A helical minibinder for a DbpA/CsdA RNA-binding domain

The surface that the binder covers is formed by two helices of the target, a loop leading into the first of them, and a short piece of strand. It mixes hydrophobic side chains with threonines, histidines and charged groups. The target is a DEAD box helicase DbpA/CsdA RNA-binding domain-containing protein from an unclassified Mesorhizobium, and the sequence used here may be only one domain of it.

Target sequence: MERFGQRVRTRDVVPVPSGSPVRLSLGFLHGANTPEAARILVKRQLPLRTAHAILTEMVDHGKAFVTVPCVDDLLALKNELSSAGVIAKVHAPRPISVREVRDRT

Starting binder, 68 residues: SRRIRRLIRIARREMRRALRRVESEEEAIDIFVEKYRELMRLVSPRERGEFMREFWRLWRELYREMEQ

The predicted pose of the binder on its target:
């Protein structure tokens, strides 16, 4: 009964995942392999529940947004998603004119 | 289409059976990916959109069951 919800036990100590959060917009090509896309996202520490929900939204509305927790190689992530028919673009959380150009105040 | 519905019915049965034995979310994802890949080979190009949507619905259904 409790096969899920348990931590994966492949190792006692999980190395700290490298990389930083990246916010992406996701679109897709017809016939995208959405289960494969979920696998790719989970590899970057996105919980499966979240991956499923985001890909559901993508399929329903043509686009979805997700913050992927541990991206150490954005190009690799985009290429893997592209191979599954999912097109990822970096999505800034706010218009650049406000945050990027000015000081923190 | 009746053909896609038949494929989904078979997938549901087989995946539900396999999902009872998985021990992690990673293994569950492998089940979905493998079945999707297998059945997509039987789907004509013009049916791919319908199959994707029906398989996605099935995935949502089965995933909800696993979380219960």
């Amino acid at each position: 009964m409790e096969r899920f919800g348990q931590r994966v036990r492949t190792r006692d100590v999980v190395p700290v995942p490298s990389g930083s959060p990246v916010r992406l917009s996701l679109g897709f090509l017809h016939g995208a392999n959405t289960p494969e896309a979920a696998r790719i996202l989970v590899k970057r520490q996105l919980p499966l529940r979240t991956a499923h929900a985001i890909l559901t939204e993508m399929v329903d509305h043509g686009k979805a947004f997700v913050t992927v927790p541990c991206v150490d190689d954005l190009l690799a992530l985009k290429n893997e998603l592209s191979s599954a028919g999912v097109i990822a673009k970096v999505h800034a959380p706010r218009p650049i004119s406000v945050r990027e150009v000015r000081d923190r105040t | 289409s009746r053909r896609i519905r038949r494929l989904i019915r078979i997938a549901r049965r087989e995946m539900r059976r396999a999902l009872r034995r998985v021990e992690s979310e990673e293994e569950a994802i492998d089940i979905f990916v493998e079945k999707y890949r297998e059945l997509m080979r039987l789907v004509s190009p013009r049916e791919r959109g319908e199959f994707m949507r029906e398989f996605w619905r099935l995935w949502r259904e089965l995933y909800r069951e696993m979380e219960q």

All structures and outcomes here are computed, so every statement about binding is a prediction from a model and not a measurement.

The binder meets the target with its second and third helices. From the second, Ile29, Val33 and Tyr36 lie along the target's stretch from Ala32 to Val42, while Asp30 and Arg37 form salt bridges with the target's Arg39 and Glu36. From the third, Trp56, Trp59, Arg60 and Tyr63 face the target helix that bears Leu48, His52 and Thr56. Each mutant is made from the running best, initially the starting design, and compared with it.

Serine in place of Val33, in the binder's second helix, is predicted to weaken binding. The valine rests against the target's Pro35, Glu36 and Arg39, and with serine the model finds no reliable placement for the binder. The starting interface may depend on this small hydrophobic contact, although without a dependable structure the cause is uncertain.

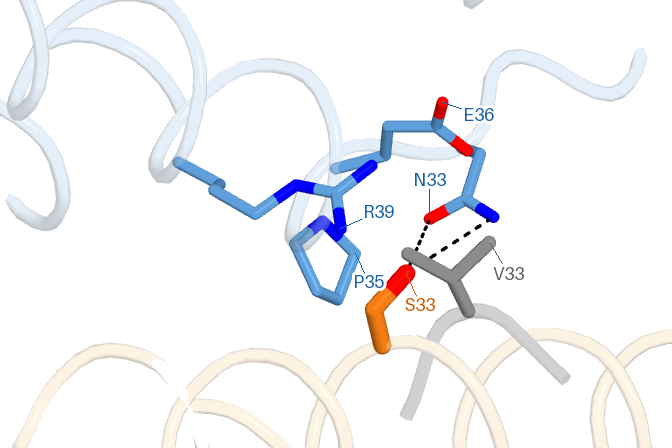
Serine in place of Val33 near the target's Asn33, Pro35, Glu36 and Arg39, with the old side chain gray, the new one orange and target residues blue. Only one of the repeated predictions is pictured each time, with dashes for its possible hydrogen bonds; the discussion ignores those that don't recur across predictions.

Tyrosine in place of Val33 is also predicted to be harmful. Again the binder has no convincing position on the target, so the new contacts cannot be described. A large aromatic ring may simply not fit where valine lies against the target's Pro35 and Arg39. The starting design remains the running best.

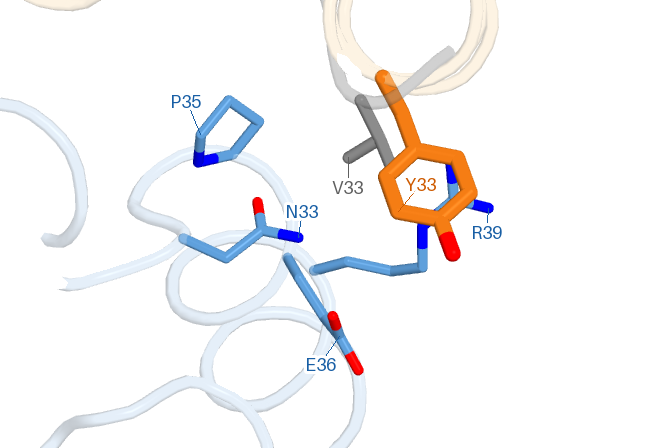
Tyrosine in place of Val33, with the target's Asn33, Pro35, Glu36 and Arg39.

Methionine in place of Arg53, in the third helix, is predicted to be harmless. The arginine has no lasting contact with the target, whereas methionine reaches the target's Val59. The pairing of two hydrophobic side chains is chemically reasonable, but it seems too peripheral to matter, and the mutation is not kept.

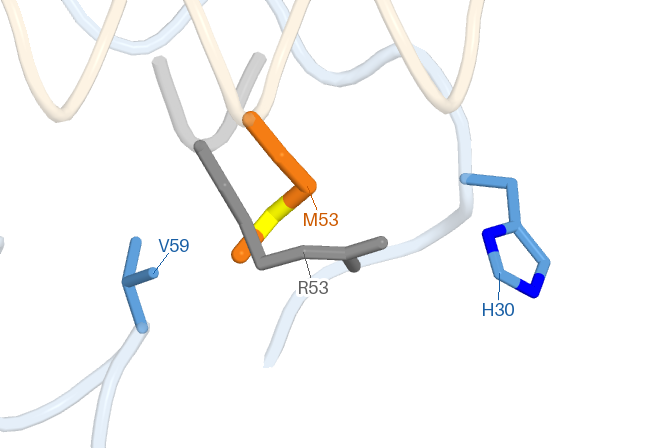
Methionine in place of Arg53, with the target's His30 and Val59.

With tryptophan in place of Ser24, in the loop before the second helix, predicted binding is about the same. The serine makes no consistent contact, while the tryptophan lies against the target's Arg9, Thr10 and Arg11. The binder's Arg37 also ceases to sit near the like charge of the target's Arg39. Both changes look favorable, so the contacts do not explain the lack of gain. Ser24 stays.

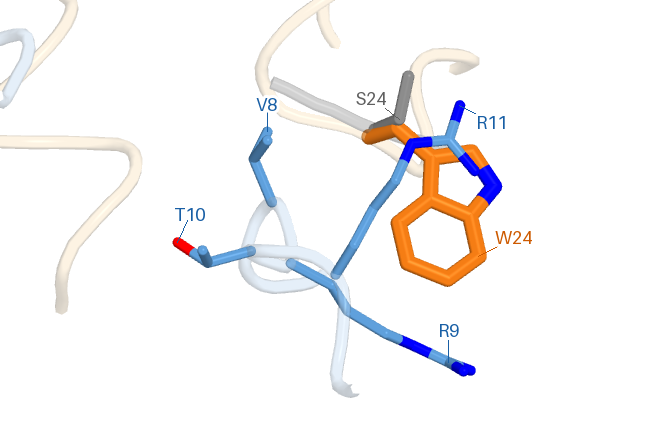
Tryptophan in place of Ser24 near the target's Val8, Arg9, Thr10 and Arg11, with the old binder laid onto the new pose.

Glutamine in place of Ala28, in the second helix, is predicted to be harmless. Neither side chain holds a contact with the target, which probably accounts for the tolerance. Farther along the helix, the binder's Met40 comes to touch the target's Gly31, but the running best is unchanged.

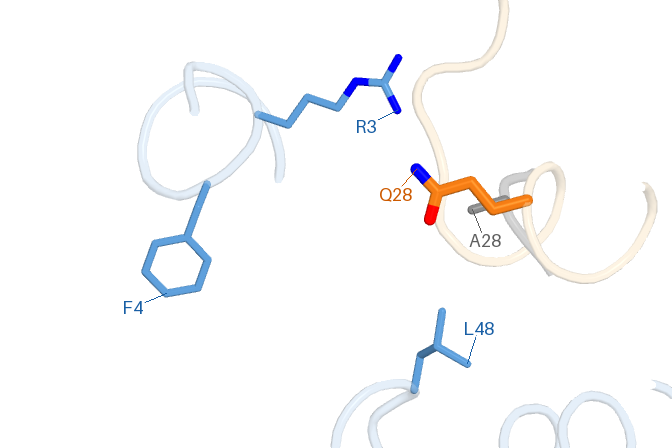
Glutamine in place of Ala28, with the target's Arg3, Phe4 and Leu48.

Histidine in place of Trp56, in the third helix, is predicted to strengthen binding greatly. The tryptophan engages only the target's Thr56, through packing and a hydrogen bond. The histidine hydrogen bonds to both Thr34 and Thr56 of the target, makes a backbone hydrogen bond with its His52, and nestles against its Leu55, Thr56 and Val59. The likely explanation is size and polarity together: the smaller ring can settle closer, and its two nitrogens suit a site flanked by threonine hydroxyls.

The rest of the interface adjusts as well. The binder's Met40 and Arg48 gain contact with the target's Gly31 and His30 respectively, and its Arg37 is no longer close to the target's Arg39. Meanwhile the binder's Met52 and Phe55 lose their packing against the target's Ala32 and Pro35. This mutant becomes the running best, and His56 is carried forward.

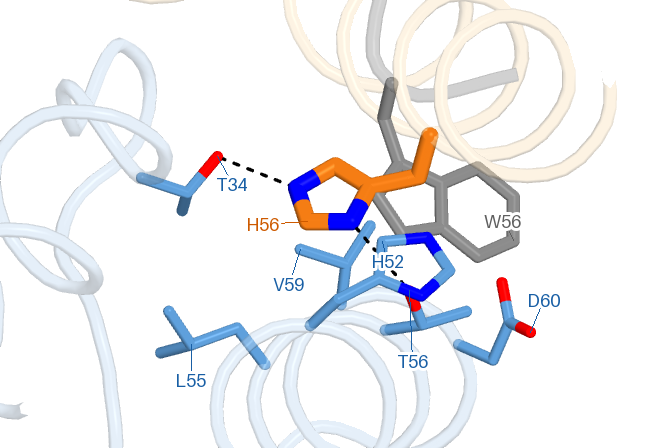
Histidine in place of Trp56, with the target's Thr34, His52, Leu55, Thr56, Val59 and Asp60.

Valine in place of Met40, in the second helix, leaves predicted binding essentially unchanged. Methionine lies against the target's Gly31, which the shorter valine only grazes. The binder's Arg48 loses contact with the target's His30, while its Tyr63 gains a hydrogen bond to the backbone of the target's Arg49. Either these changes offset each other or the loop contacts contribute little. Met40 is retained.

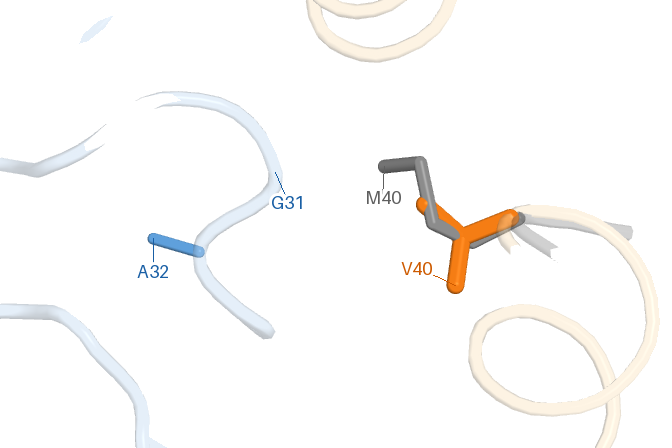
Valine in place of Met40, with the target's Gly31 and Ala32.

Serine in place of Val33, now made in the presence of His56, is predicted to be harmless. Valine packs against the target's Pro35 and Arg39, whereas serine only brushes these residues and the neighboring Asn33 and Glu36. The same mutation was predicted to weaken the starting design, which suggests that His56 anchors the binder well enough to make the valine dispensable. The effect of a mutation can thus depend on the rest of the interface. With no gain from serine, valine stays.

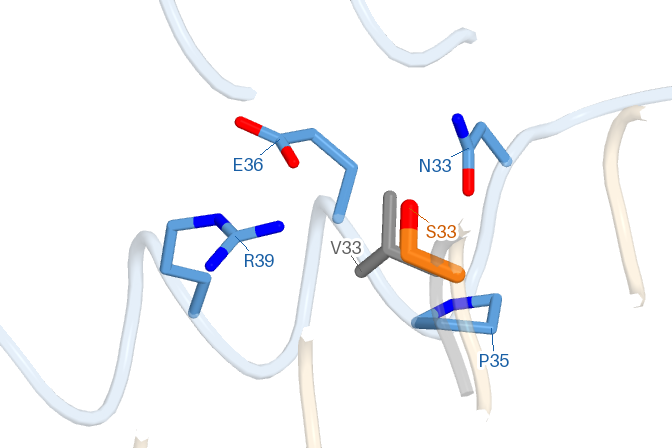
Serine in place of Val33 in the His56 design, with the target's Asn33, Pro35, Glu36 and Arg39.

Phenylalanine in place of Glu65, near the end of the third helix, makes no appreciable difference to predicted binding. Neither residue engages the target, so the ring has no partner there to pack against. The hydrogen bond from the binder's Tyr63 to the backbone of the target's Arg49 appears again, once more without an overall benefit, and the mutation is set aside.

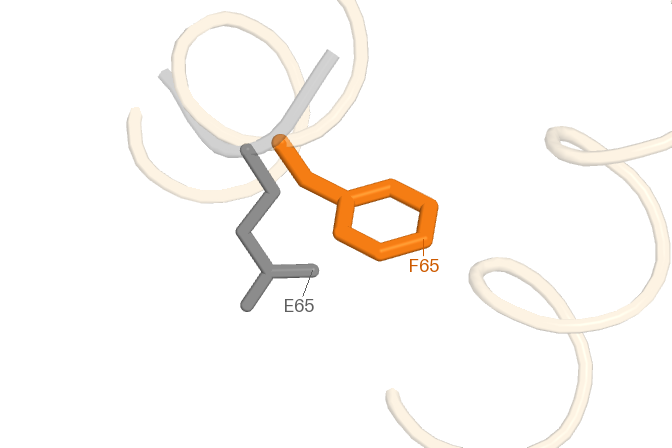
Phenylalanine in place of Glu65, with no target residue close enough to be drawn.

Methionine in place of Tyr63, in the third helix, is predicted to be helpful. The tyrosine spreads over the target's Phe4, Leu48, Arg49 and His52, while methionine touches only Leu48 and His52. The binder's Phe32 and Arg53 also lose their packing against the target's Pro35 and Val59. A shrinking set of contacts does not itself explain an improvement, though a flexible hydrophobic chain may fit between the leucine and histidine more comfortably than a rigid ring. Met63 joins His56 in the new running best.

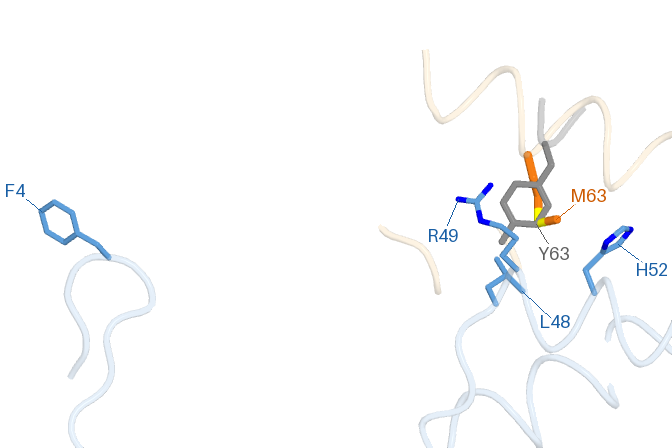
Methionine in place of Tyr63, with the target's Phe4, Leu48, Arg49 and His52.

Phenylalanine in place of Tyr36, in the second helix, is predicted to be harmless. Removing the hydroxyl removes a hydrogen bond to the backbone of the target's Ala32, but the ring still covers the target's Ala32, Asn33 and Pro35. Nearby, the binder's Phe32 and Val33 pick up contacts with the target's Pro35 and Glu36. The ring seems to matter more than its hydroxyl, unless the added packing makes up the loss. Tyrosine is retained.

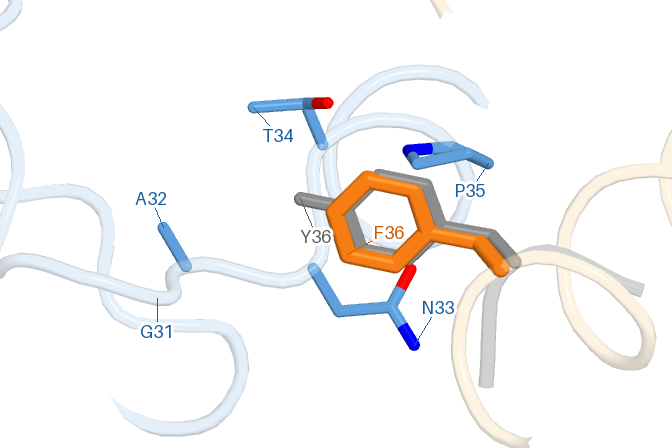
Phenylalanine in place of Tyr36, with the target's loop and helix residues from Gly31 to Pro35.

Phenylalanine in place of Arg53 is predicted to weaken binding severely. The arginine only skims the target's Val59 and Asp60, whereas the phenyl ring presses against Asp60. The binder's Arg37 also returns to the vicinity of the target's Arg39, a pairing of like charges. Since methionine was tolerated here in the starting design, loss of the positive charge is unlikely to be the whole cause. More plausibly, a rigid nonpolar ring crowds the carboxylate and screens it from water. The mutation is discarded.

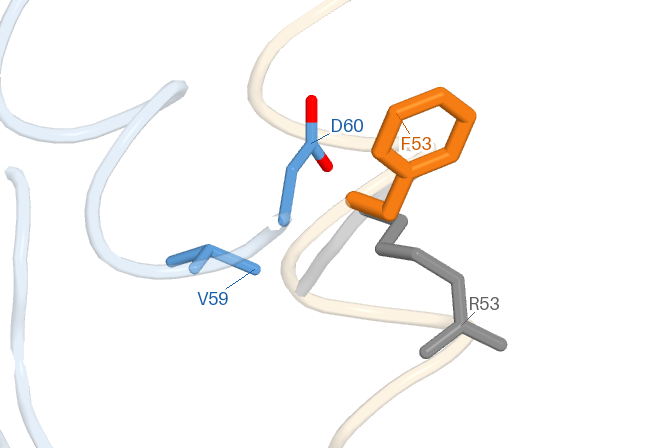
Phenylalanine in place of Arg53, with the target's Val59 and Asp60.

Tyrosine in place of Ile29, in the second helix, is predicted to be very harmful. Isoleucine fits among the target's Arg39, Val42 and Leu48. Tyrosine keeps contact with the arginine and leucine but loses Val42. This largely hydrophobic patch probably accommodates a compact, branched side chain better than a long, flat one with a polar tip. Ile29 stays.

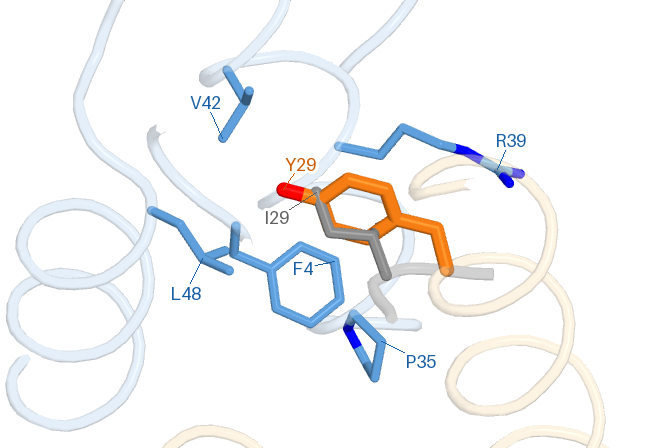
Tyrosine in place of Ile29, with the target's Phe4, Pro35, Arg39, Val42 and Leu48.

Serine in place of Val33, in the design carrying both His56 and Met63, is again predicted to be harmless. Valine's packing against the target's Pro35 and Arg39 gives way to glancing contacts with the same small area. This supports the inference that the improved interface can spare the valine, but serine offers no advantage and is not adopted.

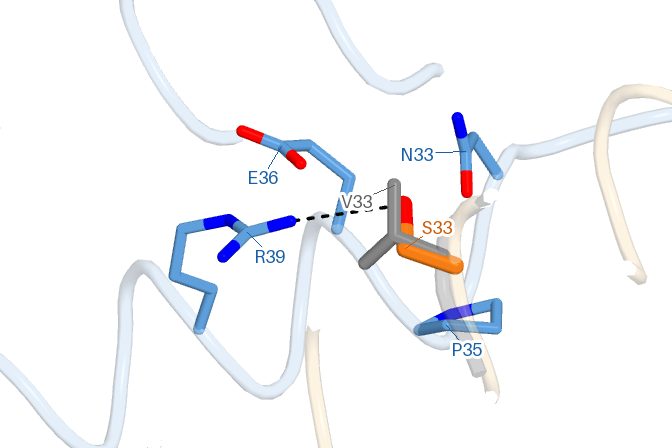
Serine in place of Val33 in the His56 and Met63 design, with the target's Asn33, Pro35, Glu36 and Arg39.

Leucine in place of Phe55, in the third helix, is predicted to weaken binding. The phenylalanine makes only marginal contact with the target's Pro35, and leucine makes none that persists. The wider changes are more informative. The binder's Ile29 and Phe32 move onto the target's Pro35, and its Val33 onto Glu36, while Ile29 leaves the target's Val42 and His56 loses its backbone hydrogen bond with the target's His52. Phe55 may therefore act as a support that holds its neighbors in position, and it is kept.

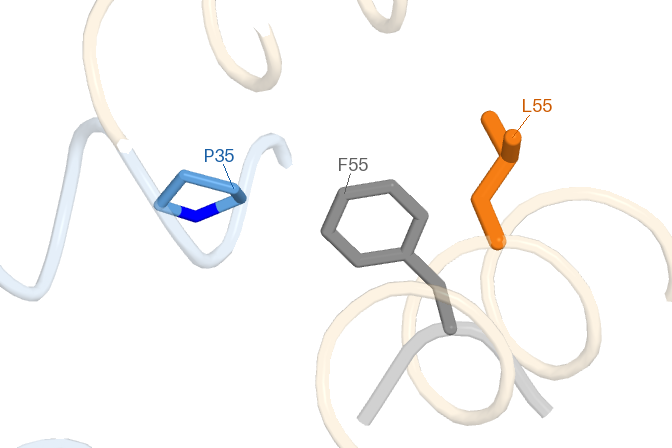
Leucine in place of Phe55, with the target's Pro35.

Glutamine in place of Arg53 has little effect on predicted binding. Like arginine, it makes only light contact with the target's Val59 and Asp60. Arginine, methionine and glutamine differ in charge and polarity but are all flexible, which fits the idea that the trouble with phenylalanine lies in its rigid bulk. The running best keeps Arg53.

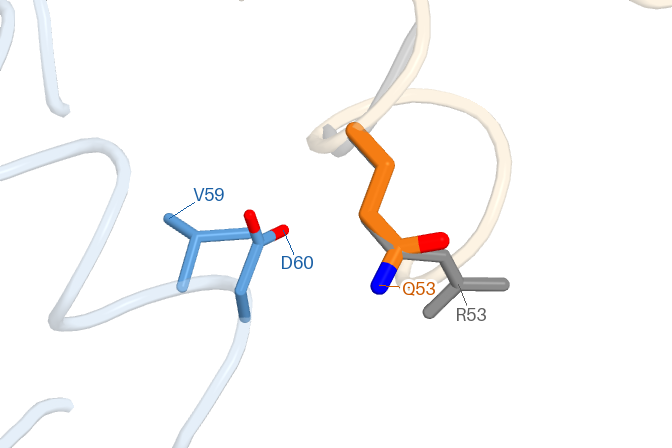
Glutamine in place of Arg53, with the target's Val59 and Asp60.

Tyrosine in place of Arg60, in the third helix, is predicted to be harmless. Both side chains lie against the target's His52. Each offers a flat group that can cover a histidine ring, which may be why they are interchangeable here. The mutation is not carried forward.

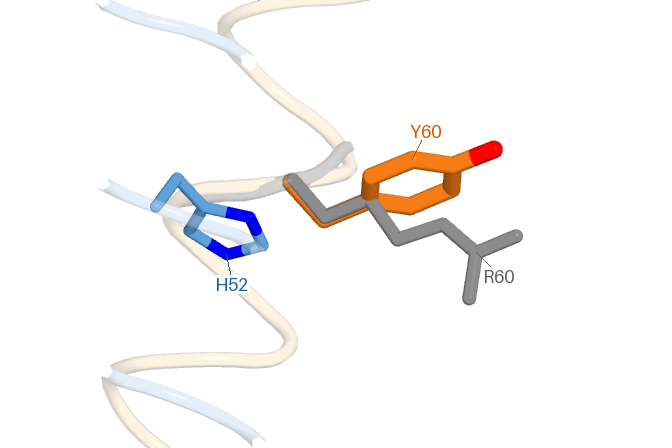
Tyrosine in place of Arg60, with the target's His52.

The best design overall carries histidine in place of Trp56 and methionine in place of Tyr63. It is predicted to bind far more strongly than the starting design, and its interface is modeled with confidence.

Final binder: SRRIRRLIRIARREMRRALRRVESEEEAIDIFVEKYRELMRLVSPRERGEFMREFHRLWRELMREMEQ

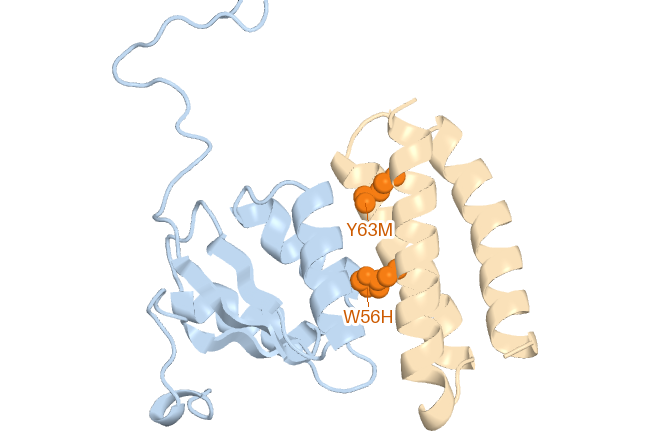
The whole final complex, with the target pale blue, the binder pale orange and the side chains that differ from the start shown as orange spheres.

On this target, the predictions favor above all a small ring capable of hydrogen bonding at binder position 56, where histidine links the target's Thr34 and Thr56. They favor flexible methionine over tyrosine at position 63, against the target's Leu48 and His52, and compact isoleucine at position 29, against its Arg39, Val42 and Leu48. Phenylalanine is preferred to leucine at position 55, apparently as a support. Position 36 accepts either tyrosine or phenylalanine over the target's Pro35, and position 60 accepts arginine or tyrosine beside its His52.

The final model also has the binder's Trp59 against the target's Thr34, Pro35, Ala38 and His52, and salt bridges from the binder's Asp30, Arg37 and Glu67 to the target's Arg39, Glu36 and Arg49 respectively. These binder residues were never mutated, so their individual worth is unknown.

The predictions argue against tyrosine at position 29, phenylalanine at position 53 beside the target's Asp60, and, at least in the starting design, tyrosine at position 33. Valine is the safe choice at 33, with serine tolerated only in designs that carry His56. Larger side chains at the outlying positions 24, 28 and 65 bring no predicted gain. What the target appears to reward is a close fit of size and polarity along its two helices, more than additional contact at the edges.